# Substitutions at the interface of a nanobody designed against an HPr protein

The starting design was a 126-residue nanobody (VHH) directed at the PTS HPr component phosphorylation site protein from Eubacteriales. All structures and binding outcomes described here were computed, not measured.

Target sequence: MIETIVLIDTMEKIKKFNVACQHHMGDVTVCSGRNIADGKELYKYRIDGKSILGLYSLDLSTPVKVEIEGDIDEELKSVINEMIA

Starting design: QVQLQESGGGLVAAGGSLRLSCAASGNDFKIVETGWYRQAPGKERELVASISSQGRISYADSVKGRFTISRDNAKNTVYLAMASLKPEDTAVYYCAALTLFLIDGIYVRLTSDFYWGQGTQVTVSS

Computed backbone of the complex, before any changes:
């Protein structure tokens, strides 16, 4: 499992991210509600990156943590790197 | 990995000014967010100011209007300009960064904690 931080703050980004997640063979979890306390990040909500309705329910105006399980294909790598916060 | 080096602390009279610098160095990293924290003796560490990679800035209420955070992306350096200093600003000031590293073609997080500098003492005399 790997972790990264991305900003998915436009509808175009949300759709592109979701498609890449759906094509990915492993789980993709999006953690939102980011708050930094005492130099540590806290995330209030966790949702399935393969769920377009789940993604629309989040406040994505700030960076989110993405947890990726399984071997990451080039499509998902490219999407993640485009959206690095 | 990444290393953070603070400079610019010292002793200053109340009403005075100081400018802190924090230079980040390392290979194949990106900073998602960086900023300044401070800890006075017997108190918890508190956020002073932060700046994100997108330029989003946040200040503690106690320093708004007196302190200014800025960043030089070409030098991977963040600055804290402190004006109108008060004895209550006396603390060790720490630079902190949330960092991603390029591993196997993707930027990833290697630790759940921020990277921290060693700290620089700021003492404001009355």
């Amino acid at each position: 499992m790997i972790e990264t931080i991305v900003l998915i703050d436009t509808m175009e980004k949300i759709k592109k991210f979701n498609v890449a997640c759906q094509h990915h063979m492993g789980d993709v979890t999006v953690c939102s509600g980011r708050n930094i306390a005492d130099g540590k990040e806290l995330y209030k909500y966790r949702i399935d990156g393969k769920s377009i309705l789940g993604l629309y329910s989040l406040d994505l105006s700030t960076p989110v943590k993405v947890e990726i399980e399984g071997d990451i294909d080039e499509e998902l790598k490219s999407v993640i790197n485009e959206m690095i916060a | 990995q990444v290393q953070l080096q603070e400079s610019g602390g010292g002793l200053v009279a109340a009403g005075g000014s100081l400018r802190l610098s924090c230079a980040a160095s390392g290979n194949d990293f990106k900073i998602v967010e960086t900023g300044w924290y401070r800890q006075a003796p017997g108190k918890e560490r508190e956020l002073v100011a932060s700046i994100s990679s997108q330029g989003r800035i946040s200040y503690a209420d106690s320093v708004k209007g007196r302190f200014t955070i800025s960043r030089d992306n070409a030098k991977n350096t963040v600055y804290l300009a402190m004006a109108s200093l008060k004895p209550e600003d006396t603390a060790v000031y720490y630079c902190a960064a949330l960092t991603l590293f390029l591993i196997d073609g993707i930027y990833v997080r290697l630790t759940s904690d921020f990277y921290w500098g060693q700290g620089t003492q700021v003492t404001v005399s009355s």

Residues are numbered sequentially along each chain, not by an antibody scheme. The binder's CDR3 ran along the target's N-terminal strand, with backbone hydrogen bonds to Glu3 and Thr4, and reached the helix carrying Lys77, Ile80 and Asn81. CDR1 and CDR2 met the target's C-terminal Ala85. Binder Phe114 lay against target Ile36, Gly39 and Glu41, while binder Glu33 and Arg109 formed salt bridges with target Arg34 and Glu41, respectively.

A script chose the substitutions, and each mutant was compared with the parent sequence, the best design up to that point.

## The target's C-terminus and the Ile36–Glu41 segment

With K30R and F114W, the binder's predicted affinity rose sharply. In CDR1, Lys30 had only grazed target Ile84, whereas Arg30 rested against it and hydrogen-bonded to the Ala85 backbone. In CDR3, Trp114 kept the phenylalanine's contacts and added hydrogen bonds to target Glu41 and the Gly39 backbone. Tryptophan offers a ring NH that phenylalanine lacks, which may suit this partly polar surface, although either substitution could have driven the gain. This mutant became the parent sequence.

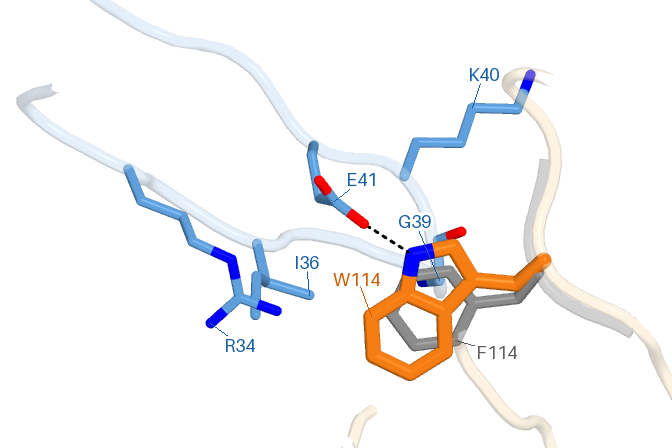
F114W beside target Ile36, Gly39 and Glu41, with the old side chain in gray, the new one in orange and target residues in blue. Throughout, dashed lines are the polar contacts of just the one model drawn; the description keeps to bonds found in a majority of the models.

Q54M and D104Q disfavored binding in the model. Met54 in CDR2 stayed against target Leu7 but lost the glutamine's contact with Ala85, perhaps because a nonpolar tip suits the chain end less well. Gln104 kept the backbone hydrogen bond to target Lys77, so the contacts showed no cost there. Neither substitution was retained.

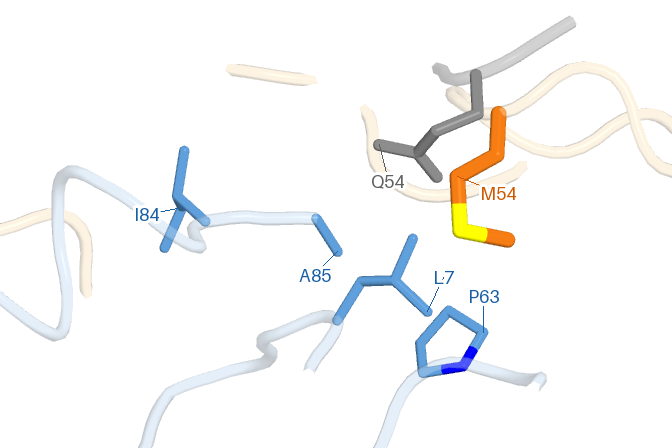
Q54M beside target Leu7, Ile84 and Ala85.

R109L and W114F probably left the binder holding the target less tightly. Leu109 kept the backbone pairing with target Glu3 and reached Ile5 and Lys65, but gave up the arginine's salt bridges to Glu3 and Glu41. Phe114 lost the tryptophan's hydrogen bond to Glu41. Either loss could have mattered, and the parent sequence stood.

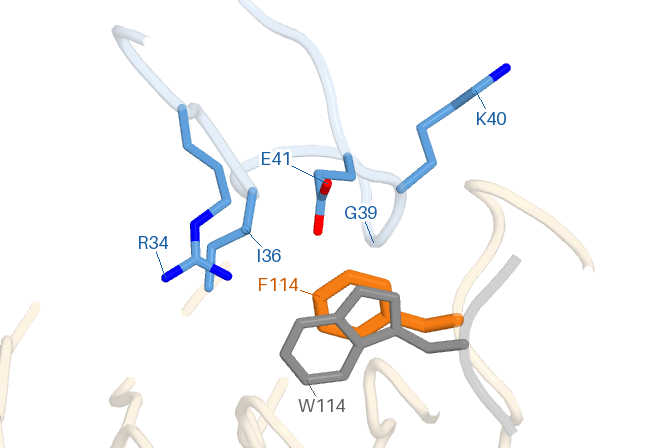
W114F beside target Ile36, Gly39, Lys40 and Glu41.

Predicted affinity following R30G and I106L turned out lower, and the pair was dropped. Leu106 lay against target Lys77 and Ile80 just as isoleucine had. Gly30, having no side chain, lost the arginine's hold on target Ile84 and Ala85, making it the likelier cause.

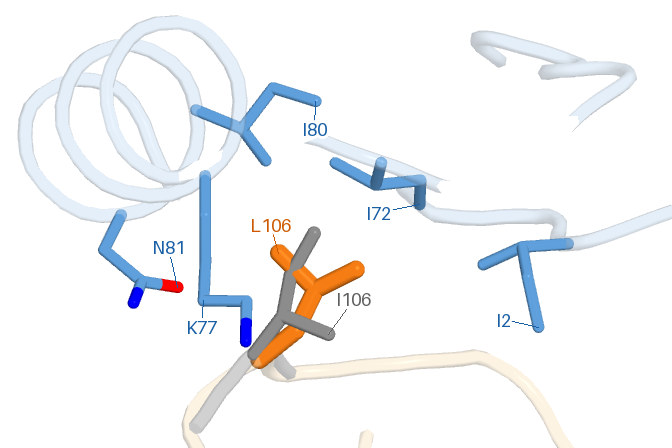
I106L beside target Lys77, Ile80 and Asn81.

When the binder carried R30G and L100F, its expected affinity fell steeply. No reliable complex was obtained, so the new contacts were unknown. Leu100 had sat against target Ile5 and Ile84, where a rigid aromatic ring may have fitted poorly, compounding the removal of Arg30. The mutant was discarded.

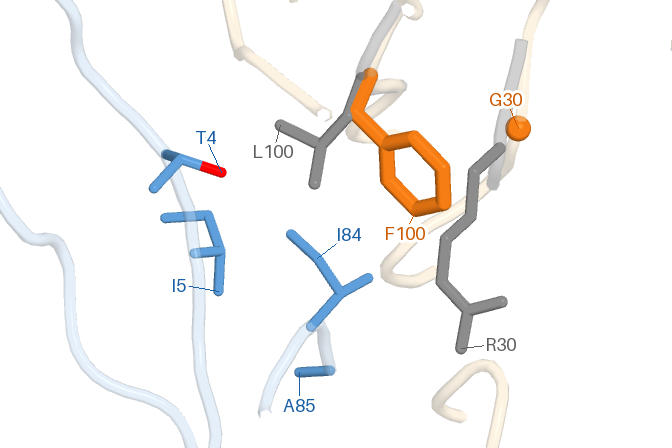
L100F and R30G with target Thr4, Ile5, Ile84 and Ala85.

## The N-terminal strand and its flanks

Q54R and R109L favored binding in the model. Arg54 kept the contact with target Leu7 and added a salt bridge to Asp9 and a hydrogen bond to the Ile84 backbone, despite approaching the like-charged Lys13. Leu109 again gave up the salt bridges, lying against target Glu3 and Lys65. Those bridges thus appeared dispensable, which pointed to W114F in the earlier decline involving R109L. This mutant became the parent sequence.

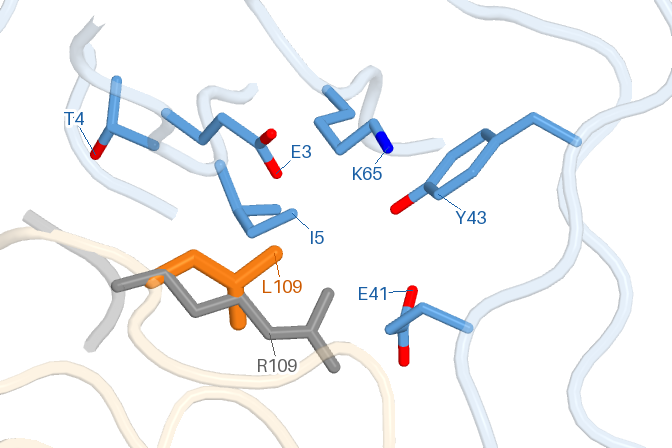
R109L beside target Glu3, Ile5, Glu41 and Lys65.

G105R and Y107Q probably left the binder far more weakly bound, and no dependable pose emerged. The backbone of Gly105 had hydrogen-bonded to target Asn81, while Tyr107 had bonded through its backbone to target Thr4 and rested against Ile84. A bulky residue in place of glycine may have distorted the loop, or the missing ring may have loosened it. Both were rejected.

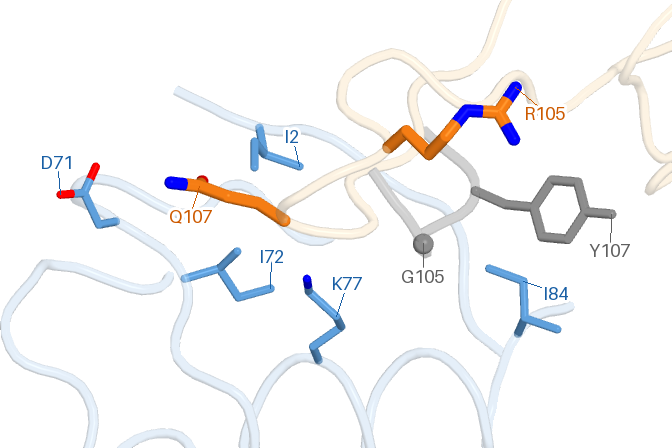
Y107Q and G105R, laid onto the parent's pose, with target Ile2, Ile72, Lys77 and Ile84.

Computed affinity following L98E and I106L was essentially unchanged. Leu98 had touched target Glu41, whereas Glu98 touched Ile5 and formed a salt bridge with Arg34 while lying close to the like-charged Glu41. Attraction and repulsion may have cancelled. Leu106 again reproduced the isoleucine's contacts, and the parent sequence was kept.

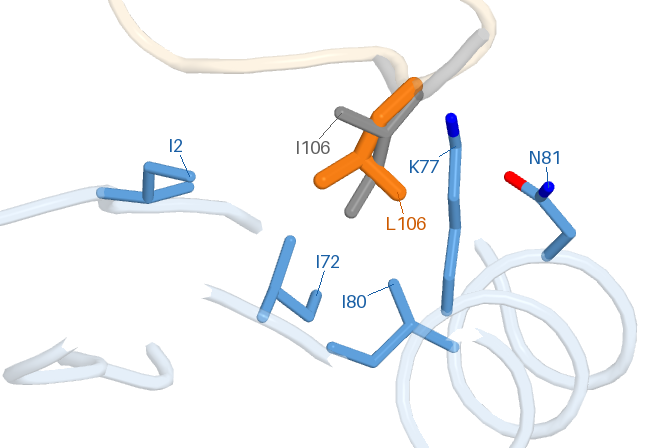
I106L with target Ile2, Lys77 and Ile80.

With L109F and W114F, predicted affinity dropped substantially. Phe109 preserved the backbone pairing with target Glu3 but exchanged Lys65 for Thr4 and Ile5. Phe114 still touched target Ile36 and Gly39, yet lost its contact with Lys40 and the hydrogen bonds to Gly39 and Glu41. This again suggested a role for tryptophan, although the ring at 109 may also have been costly. Neither was carried forward.

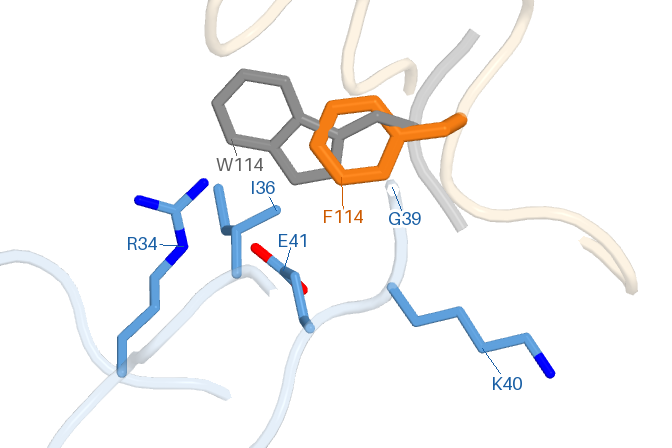
W114F with target Ile36, Gly39, Lys40 and Glu41.

S53M and Y107H were computed to favor binding. Met53 lost the serine's hydrogen bond to the target's Ala85 backbone and only brushed that residue, while His107 kept the tyrosine's contacts with target Thr4 and Ile84. These local changes did not explain the gain. Elsewhere, binder Arg45 gained a salt bridge to target Asp38 and binder Ser112 a hydrogen bond to target Lys40, as framework contacts with target Ile36 lapsed, suggesting a shift in seating. This mutant became the parent sequence.

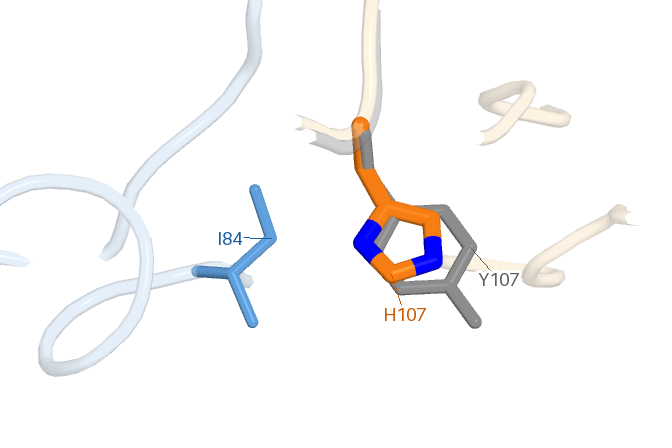
Y107H beside target Ile84.

## The surface around Glu41 and Lys65

L98E and L109A probably weakened binding severely. Glu98 again paired with target Arg34 while sitting near Glu41. Ala109 kept the backbone pairing with target Glu3 but was too short to reach Ile5 and Lys65 as leucine had. Because L98E had appeared in a neutral mutant, albeit of an earlier parent, the shortened side chain was the more plausible cause. The pair was dropped.

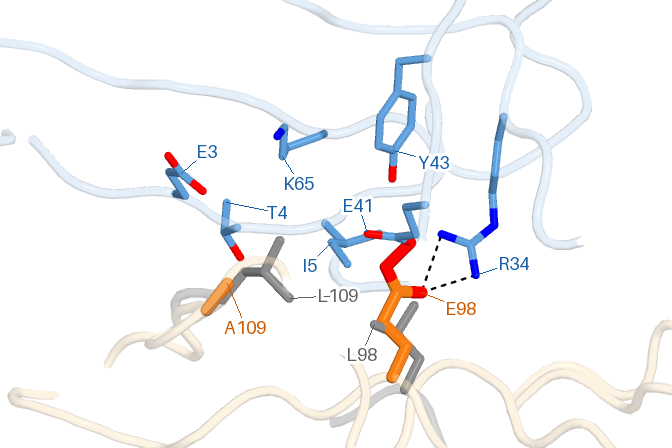
L109A and L98E with target Glu3, Ile5, Arg34, Glu41 and Lys65.

Modelled affinity following R56N and L98R was much lower. Arg56 had only skimmed target Ser61 and Thr62, and Asn56 made no lasting contact. Arg98 added a salt bridge to target Glu41, but binder Ser112 lost its hydrogen bonds to target Lys40 and Glu41, and binder Arg45 its bridge to target Asp38. The long arginine may have displaced neighboring interactions. The parent sequence stood.

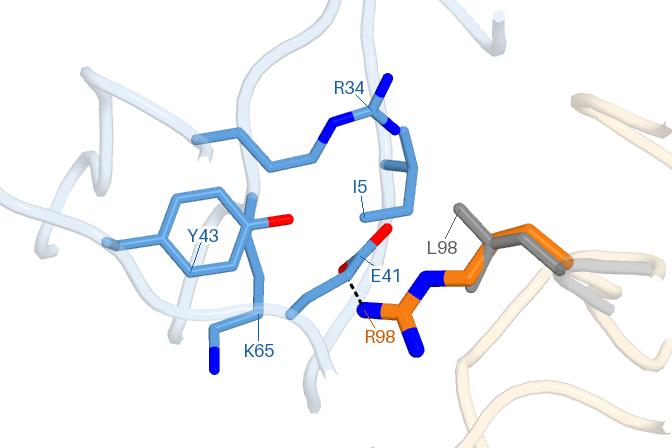
L98R beside target Ile5, Arg34, Glu41 and Lys65.

## The two edges of the interface

When the binder carried R30K and R54Q, both reversions to the starting residues, its predicted affinity fell markedly. Lys30 still touched target Ile84 and Gln54 still touched target Leu7, but the hydrogen bonds to the Ala85 and Ile84 backbones disappeared. Arginine's long reach and broad hydrogen-bonding head appeared to suit the exposed chain end, though the positions were not tested separately. Both arginines were kept.

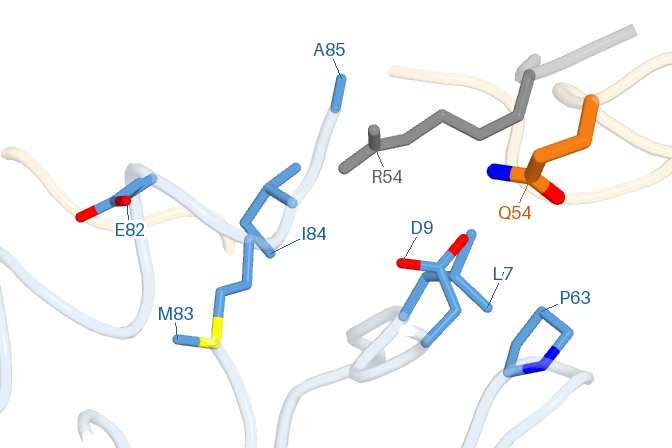
R54Q beside target Leu7, Asp9, Ile84 and Ala85.

L109Y and W114L strongly disfavored binding in the model, which yielded no credible arrangement of the two proteins. Tyrosine may have been too bulky for the space leucine occupied by target Glu3, Ile5 and Lys65, and Leu114 lacked both the tryptophan's broad ring and its side-chain donor. The mutant was discarded.

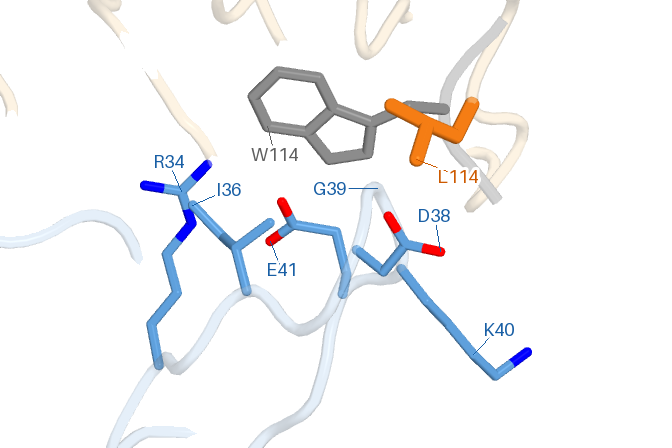
W114L, laid onto the parent's pose, with target Ile36, Gly39, Lys40 and Glu41.

R30D and S112T probably left the binder attached far less tightly. Asp30 lost the arginine's contacts with target Ile84 and Ala85, as might be expected of a short acidic side chain facing backbone oxygens. Thr112 kept the backbone pairing with target Glu41 but lost the serine's hydrogen bond to Lys40. Neither was retained.

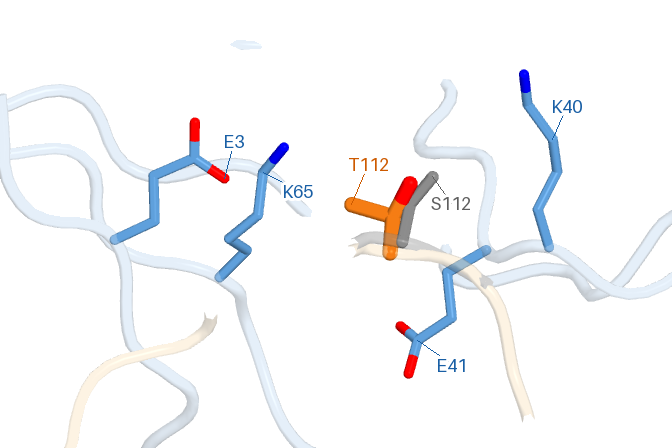
S112T beside target Glu3, Lys40, Glu41 and Lys65.

Predicted affinity following V32I and D113I turned out far lower, and the complex could not be modelled with confidence. Val32 had rested against target Ala85, and Asp113 had formed a salt bridge with target Lys40. Isoleucine could not supply that charge and may have crowded position 32, but the effects were not separable. The parent sequence was unchanged.

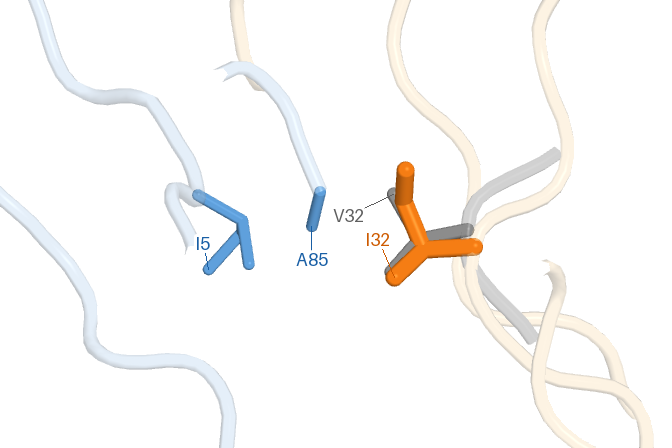
V32I beside target Ile5 and Ala85.

## The resulting design

The best design carried K30R, S53M, Q54R, Y107H, R109L and F114W. It was predicted to bind far better than the starting design, and its interface was modelled with confidence.

Final sequence: QVQLQESGGGLVAAGGSLRLSCAASGNDFRIVETGWYRQAPGKERELVASISMRGRISYADSVKGRFTISRDNAKNTVYLAMASLKPEDTAVYYCAALTLFLIDGIHVLLTSDWYWGQGTQVTVSS

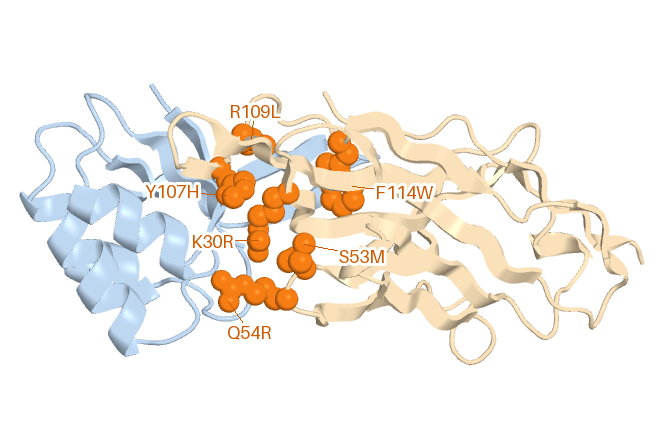
The whole final complex, with the target in pale blue, the binder in pale orange and side chains differing from the start as orange spheres.

## What the target favors in a binder

The predictions favored a CDR3 paired with the target's N-terminal strand through the backbone of binder residues 107 and 109, with a hydrogen-bonding anchor on either side. On one side, arginines at binder positions 30 and 54 engaged the target's Ile84–Ala85 backbone. On the other, binder Trp114 covered target Ile36 and Gly39 and bonded to Glu41, while binder Ser112 and Asp113 met target Lys40.

Between these anchors, the models favored medium-sized aliphatic side chains: leucine at binder positions 100 and 109, and isoleucine or leucine at 106. They also accommodated histidine or tyrosine at 107, against target Ile84, and retained glycine at 105 and valine at 32.

Since substitutions came in pairs, the cautions remain inferences. The predictions argued against glycine, aspartate or lysine at binder position 30, methionine or glutamine in place of arginine at 54, phenylalanine or leucine at 114, aromatic rings at 100 or 109, and alanine at 109. Mutants with a charge at 98, near target Arg34 and Glu41, gained a salt bridge without any predicted improvement, so a new ion pair was not in itself a sign of a better design.